Designing a minibinder against a Hyphomicrobiales thermonuclease family protein

The target is a thermonuclease family protein from Hyphomicrobiales.

Target sequence: MINRVHTVPGILMVCGFVVFPNLTFSQELTGTVTAVIDGDTIAMNELRIRLCGIDAPEDGKTGAHEAQRFLELAARGKLARCIPVGGGSVCDTRSDVTNNGRVVAQCFVDGEDMADMLTREGLACDWPKFSGGAYDQAKCSIE

Starting binder sequence: QPLPGESVEEFAERLREAIRNNPKKGSAAKDEELDEIIEQLVQALQSGNRQAAEVYLQAYQRVL

Here is the predicted structure of the unmutated complex.
């Protein structure tokens, strides 16, 4: 019988074994979404997180307000669960771990992938170079 | 991780020195990204948000 146990910061137990502290994996992050900065960037308790694998319009561009508002209604004030790139995200091995001082991650609210919600609504493009096609239901793709 | 008695600014300078002294020469874009992470780390430490600070420190180490 094999159990997975998470015991200490910086240590991830895999298949019931304890690894030494110098073997670290990215840990899943949880917290309340305290702000939505734009259509692909949130703040989770002062941690700035960029949603991996998609591209939403930047501030001042067509669609930026709609993407930001949708994500605010879906996520602001709620508990989010984020998987940083390298920790089992759909963008692992393809995406950088940070971008402009933001942690790059796949985030969930109410069991729903935030990037998946945005792409299904036509509010963000899939970026297959980083997502590996995870959001290919999007109306658009970044080359 | 700050040493005992090390201020946030002393810690940040130590991290910036590690960039400058890295034998694996990075790029200007990588160095700028590391600087951005250090700025976020400093802000988290100054506000007492140790969880965010730990995440930013891990990010720095992965990019370095």
């Amino acid at each position: 019988m094999i159990n997975r146990v998470h015991t200490v910061p910086g240590i991830l137990m895999v298949c019931g074994f304890v690894v030494f502290p110098n073997l670290t994996f990215s840990q899943e992050l949880t917290g309340t979404v305290t702000a939505v900065i734009d259509g692909d960037t949130i703040a989770m308790n002062e941690l700035r997180i960029r949603l991996c694998g998609i591209d939403a319009p930047e501030d001042g561009k067509t669609g930026a307000h709609e993407a930001q508002r949708f994500l605010e209604l879906a996520a602001r004030g709620k508990l989010a669960r984020c998987i940083p790139v390298g920790g089992g995200s759909v963008c692992d091995t393809r995406s950088d771990v940070t971008n402009n001082g933001r942690v790059v991650a796949q985030c969930f609210v109410d069991g729903e992938d935030m990037a998946d919600m945005l792409t299904r609504e036509g509010l963000a493009c899939d970026w297959p170079k980083f997502s590996g096609g995870a959001y290919d239901q999007a109306k658009c793709s970044i080359e | 991780q700050p040493l005992p008695g090390e201020s946030v600014e002393e810690f940040a300078e130590r991290l910036r020195e590690a960039i400058r002294n890295n034998p694996k020469k990075g790029s200007a874009a990588k160095d700028e990204e590391l600087d951005e992470i250090i700025e976020q780390l400093v802000q988290a430490l100054q506000s007492g948000n140790r969880q965010a600070a730990e995440v930013y420190l891990q990010a720095y180490q992965r990019v370095l």

All structures and binding outcomes here are computed predictions, not measurements.

The first mutant, V63R, is expected to be a much weaker binder than the starting design. The binder's Val63, in helix 3, only grazes target Val97 and Thr98, yet with arginine there the complex has no reliable predicted arrangement. A long, charged side chain may fit poorly here, though such light contacts do not explain so large a loss.

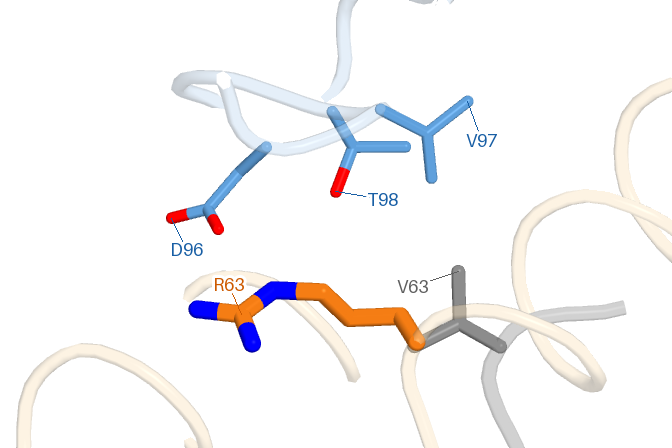
V63R near target Asp96, Val97 and Thr98, with the old side chain in gray, the new one in orange and the target's residues in blue. Each close-up shows one of several predicted models, with close polar atoms joined by dashes; a bond that most other predictions lack is treated as absent in the text.

With I37T, predicted affinity decreases sharply. Ile37 in the binder's helix 2 rests against target Thr98, and the threonine mutant cannot be placed on the target with confidence. Threonine keeps the branched shape but is smaller and more polar, which suggests that Thr98 needs a substantial nonpolar partner.

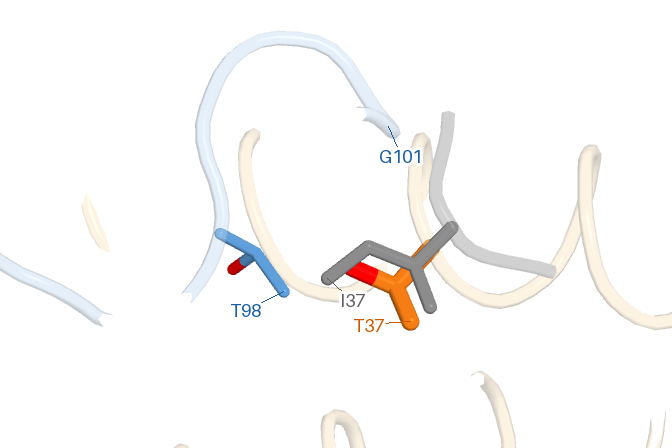
I37T with target Thr98 and Gly101.

E33R is predicted to be very harmful. The binder's Glu33, also in helix 2, lies along the target loop from Thr98 to Asn100, hydrogen bonding to Thr98 and to the backbone of Asn99, Asn100 and Gly101. A carboxylate is well suited to accepting bonds from a run of backbone NH groups. Arginine's side chain is a donor, which probably explains why no dependable binding mode remains.

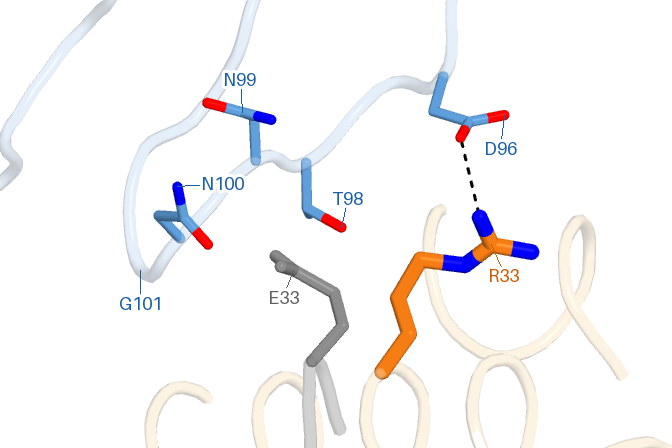
E33R with target Asp96 and the loop from Thr98 to Gly101.

E33Q+Q40V+A44M+A52S is a far poorer predicted binder, with no settled position on the target. Glutamine keeps the length of Glu33 but drops its charge, and valine shortens the binder's Gln40, which lay against target Gly101. The two alanines had only brushed the target, Ala44 at Glu46 and Ala52 at Asn45 and Leu47. Disturbing the Glu33 bonds is a plausible cause, but the four mutations cannot be separated.

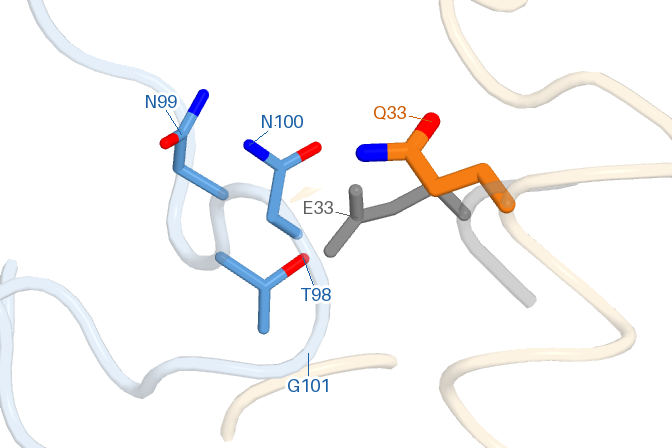
E33Q, overlaid on the earlier design's pose, with target Thr98 to Gly101.

For S47A+N49G+A52L+A59G, predicted affinity decreases steeply and the placement becomes uncertain. The binder gives up two side chains that hydrogen bond to target Glu46: Ser47 in helix 2 and Asn49 in the following loop, which also bonds to the backbone of target Asn45. Leucine adds bulk at position 52, and glycine may loosen helix 3 where Ala59 skimmed target Thr98. Any of these could contribute.

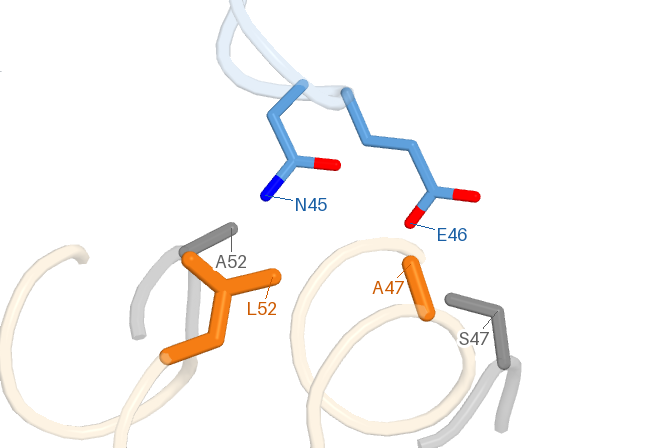
A52L and S47A, overlaid on the earlier design's pose, with target Asn45 and Glu46.

E33N is expected to be a much weaker binder, and its complex is not modelled with confidence. Asparagine can still accept hydrogen bonds, but it is neutral and one carbon shorter than glutamate. Polarity alone thus seems insufficient to hold the target loop from Thr98 to Gly101.

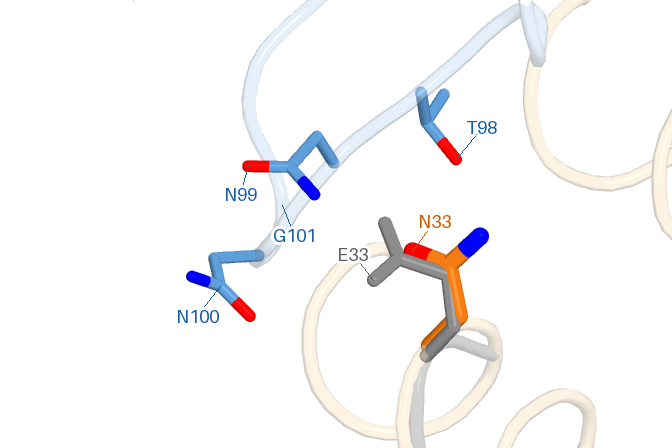
E33N, overlaid on the earlier design's pose, with target Thr98 to Gly101.

E33S+I37N+A52S+R62V is predicted to be severely harmful, again leaving no credible complex. It replaces both Glu33 and Ile37, the binder's main partners for target Thr98, and makes position 52 polar. It also removes the binder's Arg62, which hydrogen bonds to target Ser26 and leans on Val97. The loss agrees with the single mutants at 33 and 37, without showing each mutation's share.

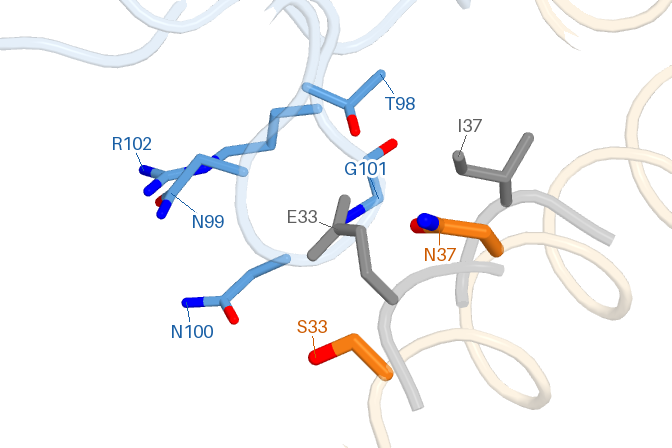
E33S and I37N, overlaid on the earlier design's pose, with target Thr98 to Arg102.

Q40R is predicted to be harmless, with no clear gain, and is not kept. The arginine preserves the binder's contact with target Gly101, adds hydrogen bonds to the backbone of Asn100 and Gly101, and lies against target Arg48. That brings two positive charges together, and their repulsion may cancel the new bonds.

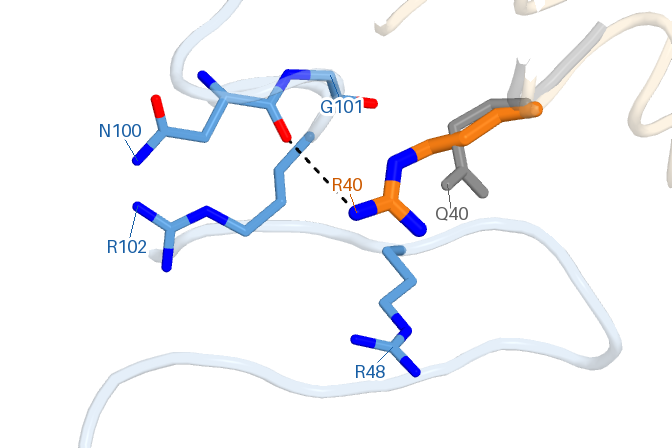
Q40R with target Arg48, Asn100, Gly101 and Arg102.

Y56F makes a far poorer predicted binder. Tyr56 in the binder's helix 3 sits against target Leu47 and hydrogen bonds to the backbone of Arg48. Phenylalanine lacks only the hydroxyl, yet no trustworthy complex emerges, so that bond probably helps anchor the helix to the target strand.

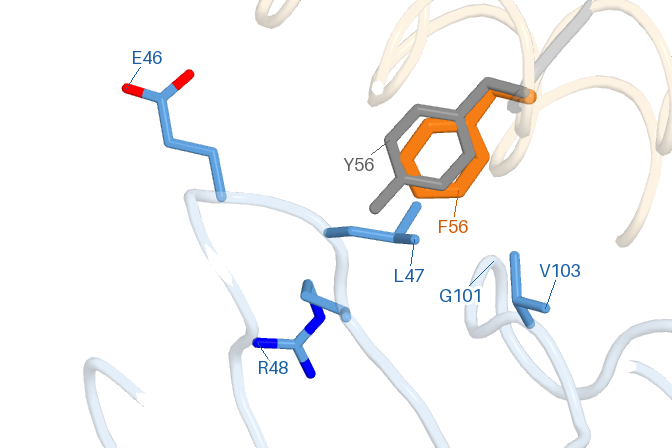
Y56F, overlaid on the earlier design's pose, with target Glu46, Leu47, Arg48, Gly101 and Val103.

With E33H+N49Y+V55I+Y56F, predicted affinity decreases greatly and the binder's position is unresolved. This mutant loses both the Glu33 carboxylate and the Tyr56 hydroxyl, which may be reason enough. It therefore says little about replacing the polar Asn49 with a ring, or enlarging the binder's Val55 where it meets target Leu29 and Leu47.

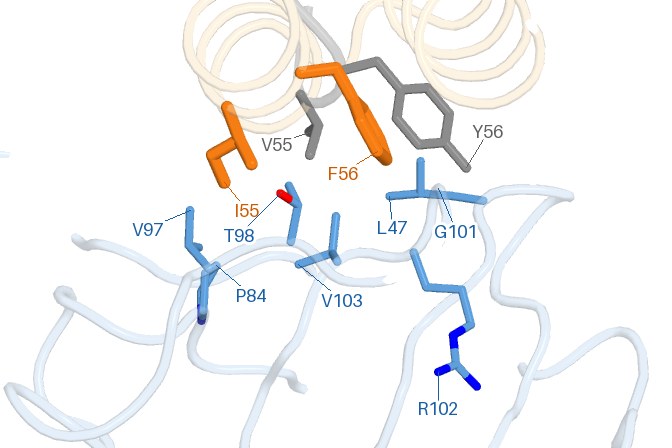
Y56F and V55I with target Leu47, Val97, Thr98, Val103 and nearby residues.

E33D+E36D+A44V+N49S is expected to be a much weaker binder, also without a convincing placement. Both acids keep their charge but get shorter, at 33 against the target loop and at 36 against target Asn100. Position 44 grows and 49 shrinks, both near target Glu46. Aspartate at 33 may fall short of the loop backbone, though the accompanying mutations leave that open.

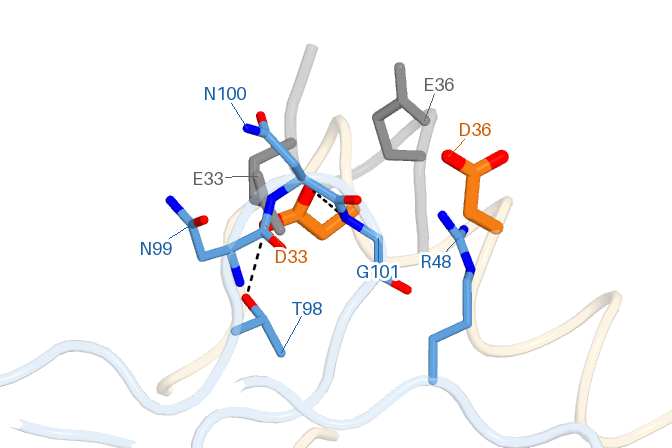
E33D and E36D with target Arg48 and the loop from Thr98 to Gly101.

Y60F is predicted to be helpful, and it replaces the starting design as the running best. Neither tyrosine nor phenylalanine at this position in the binder's helix 3 makes a lasting contact with the target, so the contacts do not explain the gain. An effect on the binder's own packing is possible.

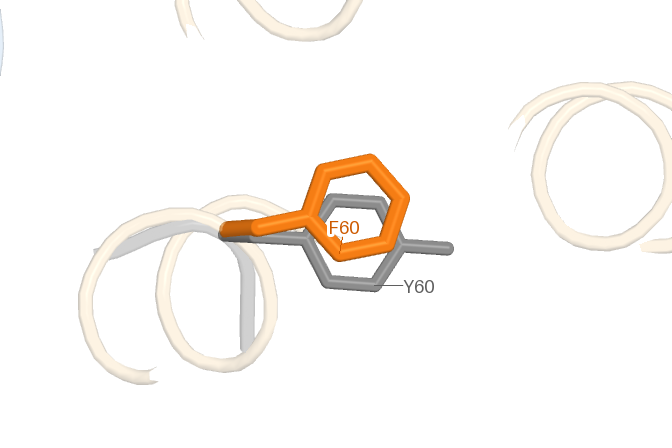
Y60F, with no target residue close enough to be drawn.

When E36N is added, predicted affinity increases, and the mutation joins Y60F in the running best. The binder's residue 36 lies against target Asn100 both before and after. A neutral amide, able to donate as well as accept hydrogen bonds, may suit that neighbor better than a carboxylate, although no new bond appears at this stage.

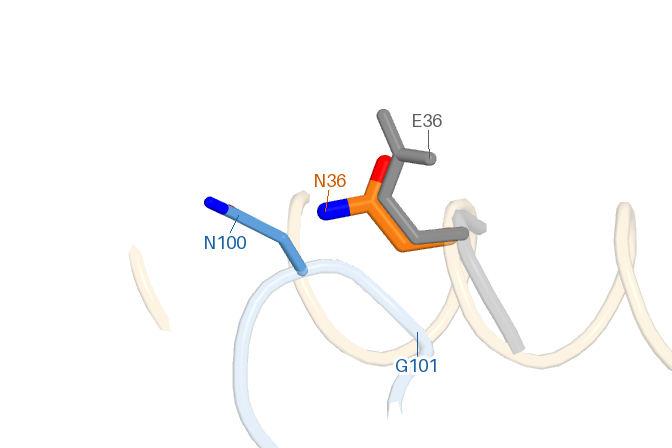
E36N with target Asn100 and Gly101.

V55F leaves predicted affinity about unchanged and is not carried forward. Valine touches target Leu29 and Leu47, whereas the ring keeps Leu29, leaves Leu47 and reaches Pro84, Val97, Thr98 and Val103. The binder's Gln51 gains contact with target Leu29 and a bond to the Thr30 backbone, and its Ala52 settles on Leu47. However, the bonds from binder Asn49 to target Glu46 and from binder Tyr56 to the target Arg48 backbone are lost. The wider packing appears to be offset by a shifted interface.

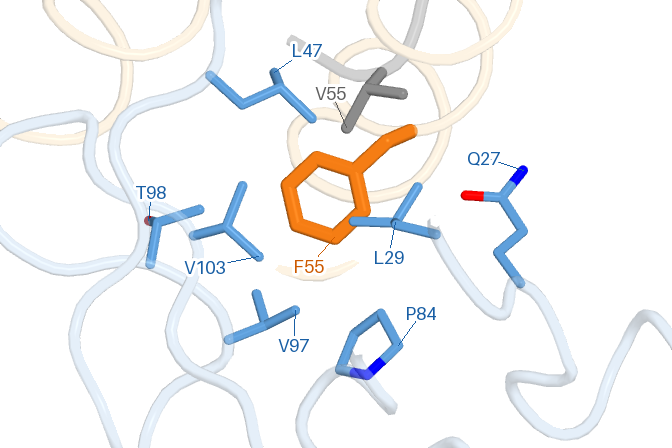
V55F with target Leu29, Leu47, Pro84, Val97, Thr98 and Val103.

V63R, now made on the running best with Y60F+E36N, is a poorer predicted binder and is dropped. This time the contacts can be read: where valine only grazed the target, arginine forms a salt bridge with Asp96, lies against Asp96 and Val97, and hydrogen bonds to Thr98. These attractive contacts do not explain the loss. On both backgrounds, the cost of accommodating a large, charged side chain may exceed what it gains.

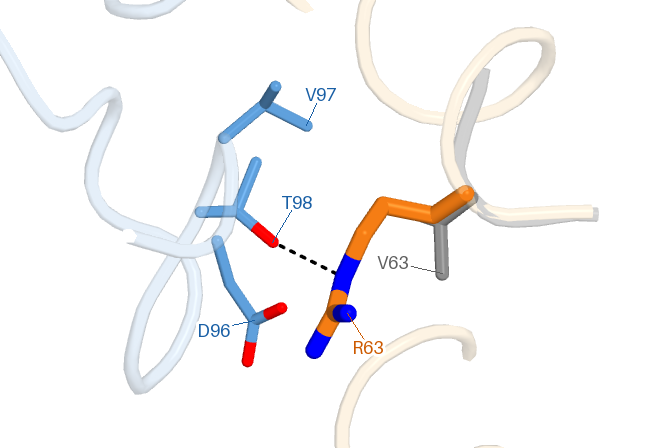
V63R with target Asp96, Val97 and Thr98.

A18E+S47A+N49S+R62Q is expected to be a stronger binder and becomes the running best. Binder position 18, in helix 1, has no persistent target contact either way. Ala47 and Ser49 rest against target Glu46 in place of the earlier hydrogen bonds, and the bond to the Asn45 backbone goes too. Gln62 keeps the contact with target Val97 but loses the one Arg62 had with Phe25. Meanwhile, the binder's Ala52 comes to lie on target Glu46 and Leu47, and its Tyr56 gains a bond to the Glu46 backbone. Smaller side chains may let the binder sit closer, but no single mutation can be credited. S47A and N49S each appeared in an earlier losing combination, which shows how little a group reveals about its members.

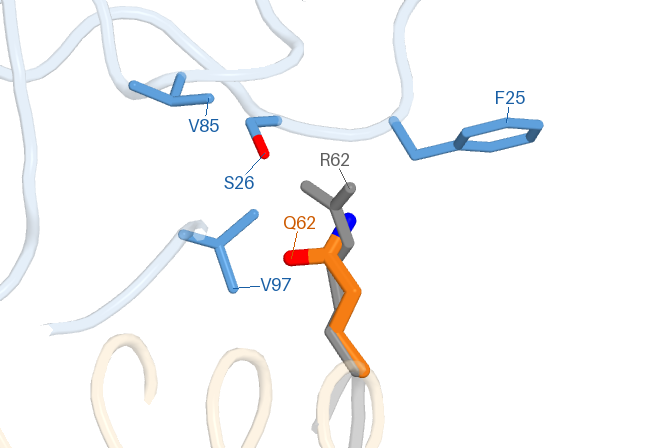
R62Q with target Phe25, Ser26, Val85 and Val97.

The best design overall carries A18E+E36N+S47A+N49S+Y60F+R62Q. It is a far better predicted binder than the start, with a confidently modelled interface in which binder Asn36 also hydrogen bonds to target Asn100 and binder Tyr56 also touches target Val103.

Final binder sequence: QPLPGESVEEFAERLREEIRNNPKKGSAAKDEELDNIIEQLVQALQAGSRQAAEVYLQAFQQVL

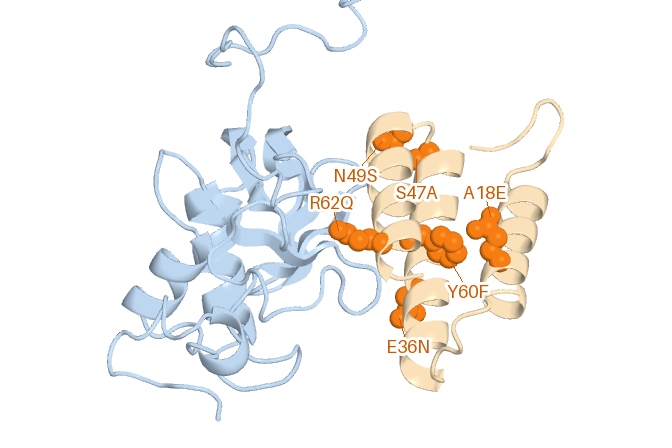
The whole final complex, with the target in pale blue, the binder in pale orange and the side chains that differ from the start as orange spheres.

The predictions favor a binder that holds two parts of this target. At the loop from Thr98 to Gly101, they favor the binder's Glu33, apparently for its reach and hydrogen bond acceptors, along with a nonpolar Ile37 against Thr98 and a neutral Asn36 beside Asn100. Along the target's Glu46 to Arg48, they favor the binder's Tyr56, with its ring on Leu47 and its hydroxyl bonded to the backbone. Small residues at binder positions 47, 49 and 52 fit around target Glu46, with Val55 on Leu29 and Leu47 and Gln62 on Val97, although the changes at 47, 49 and 62 are supported only as a group with A18E. Phenylalanine is preferred at 60 despite making no steady contact.

The predictions argue against replacing Glu33, making position 37 smaller and polar, removing the Tyr56 hydroxyl or placing arginine at 63. Arginine at 40 and phenylalanine at 55 are tolerated, but their extra contacts bring no predicted gain.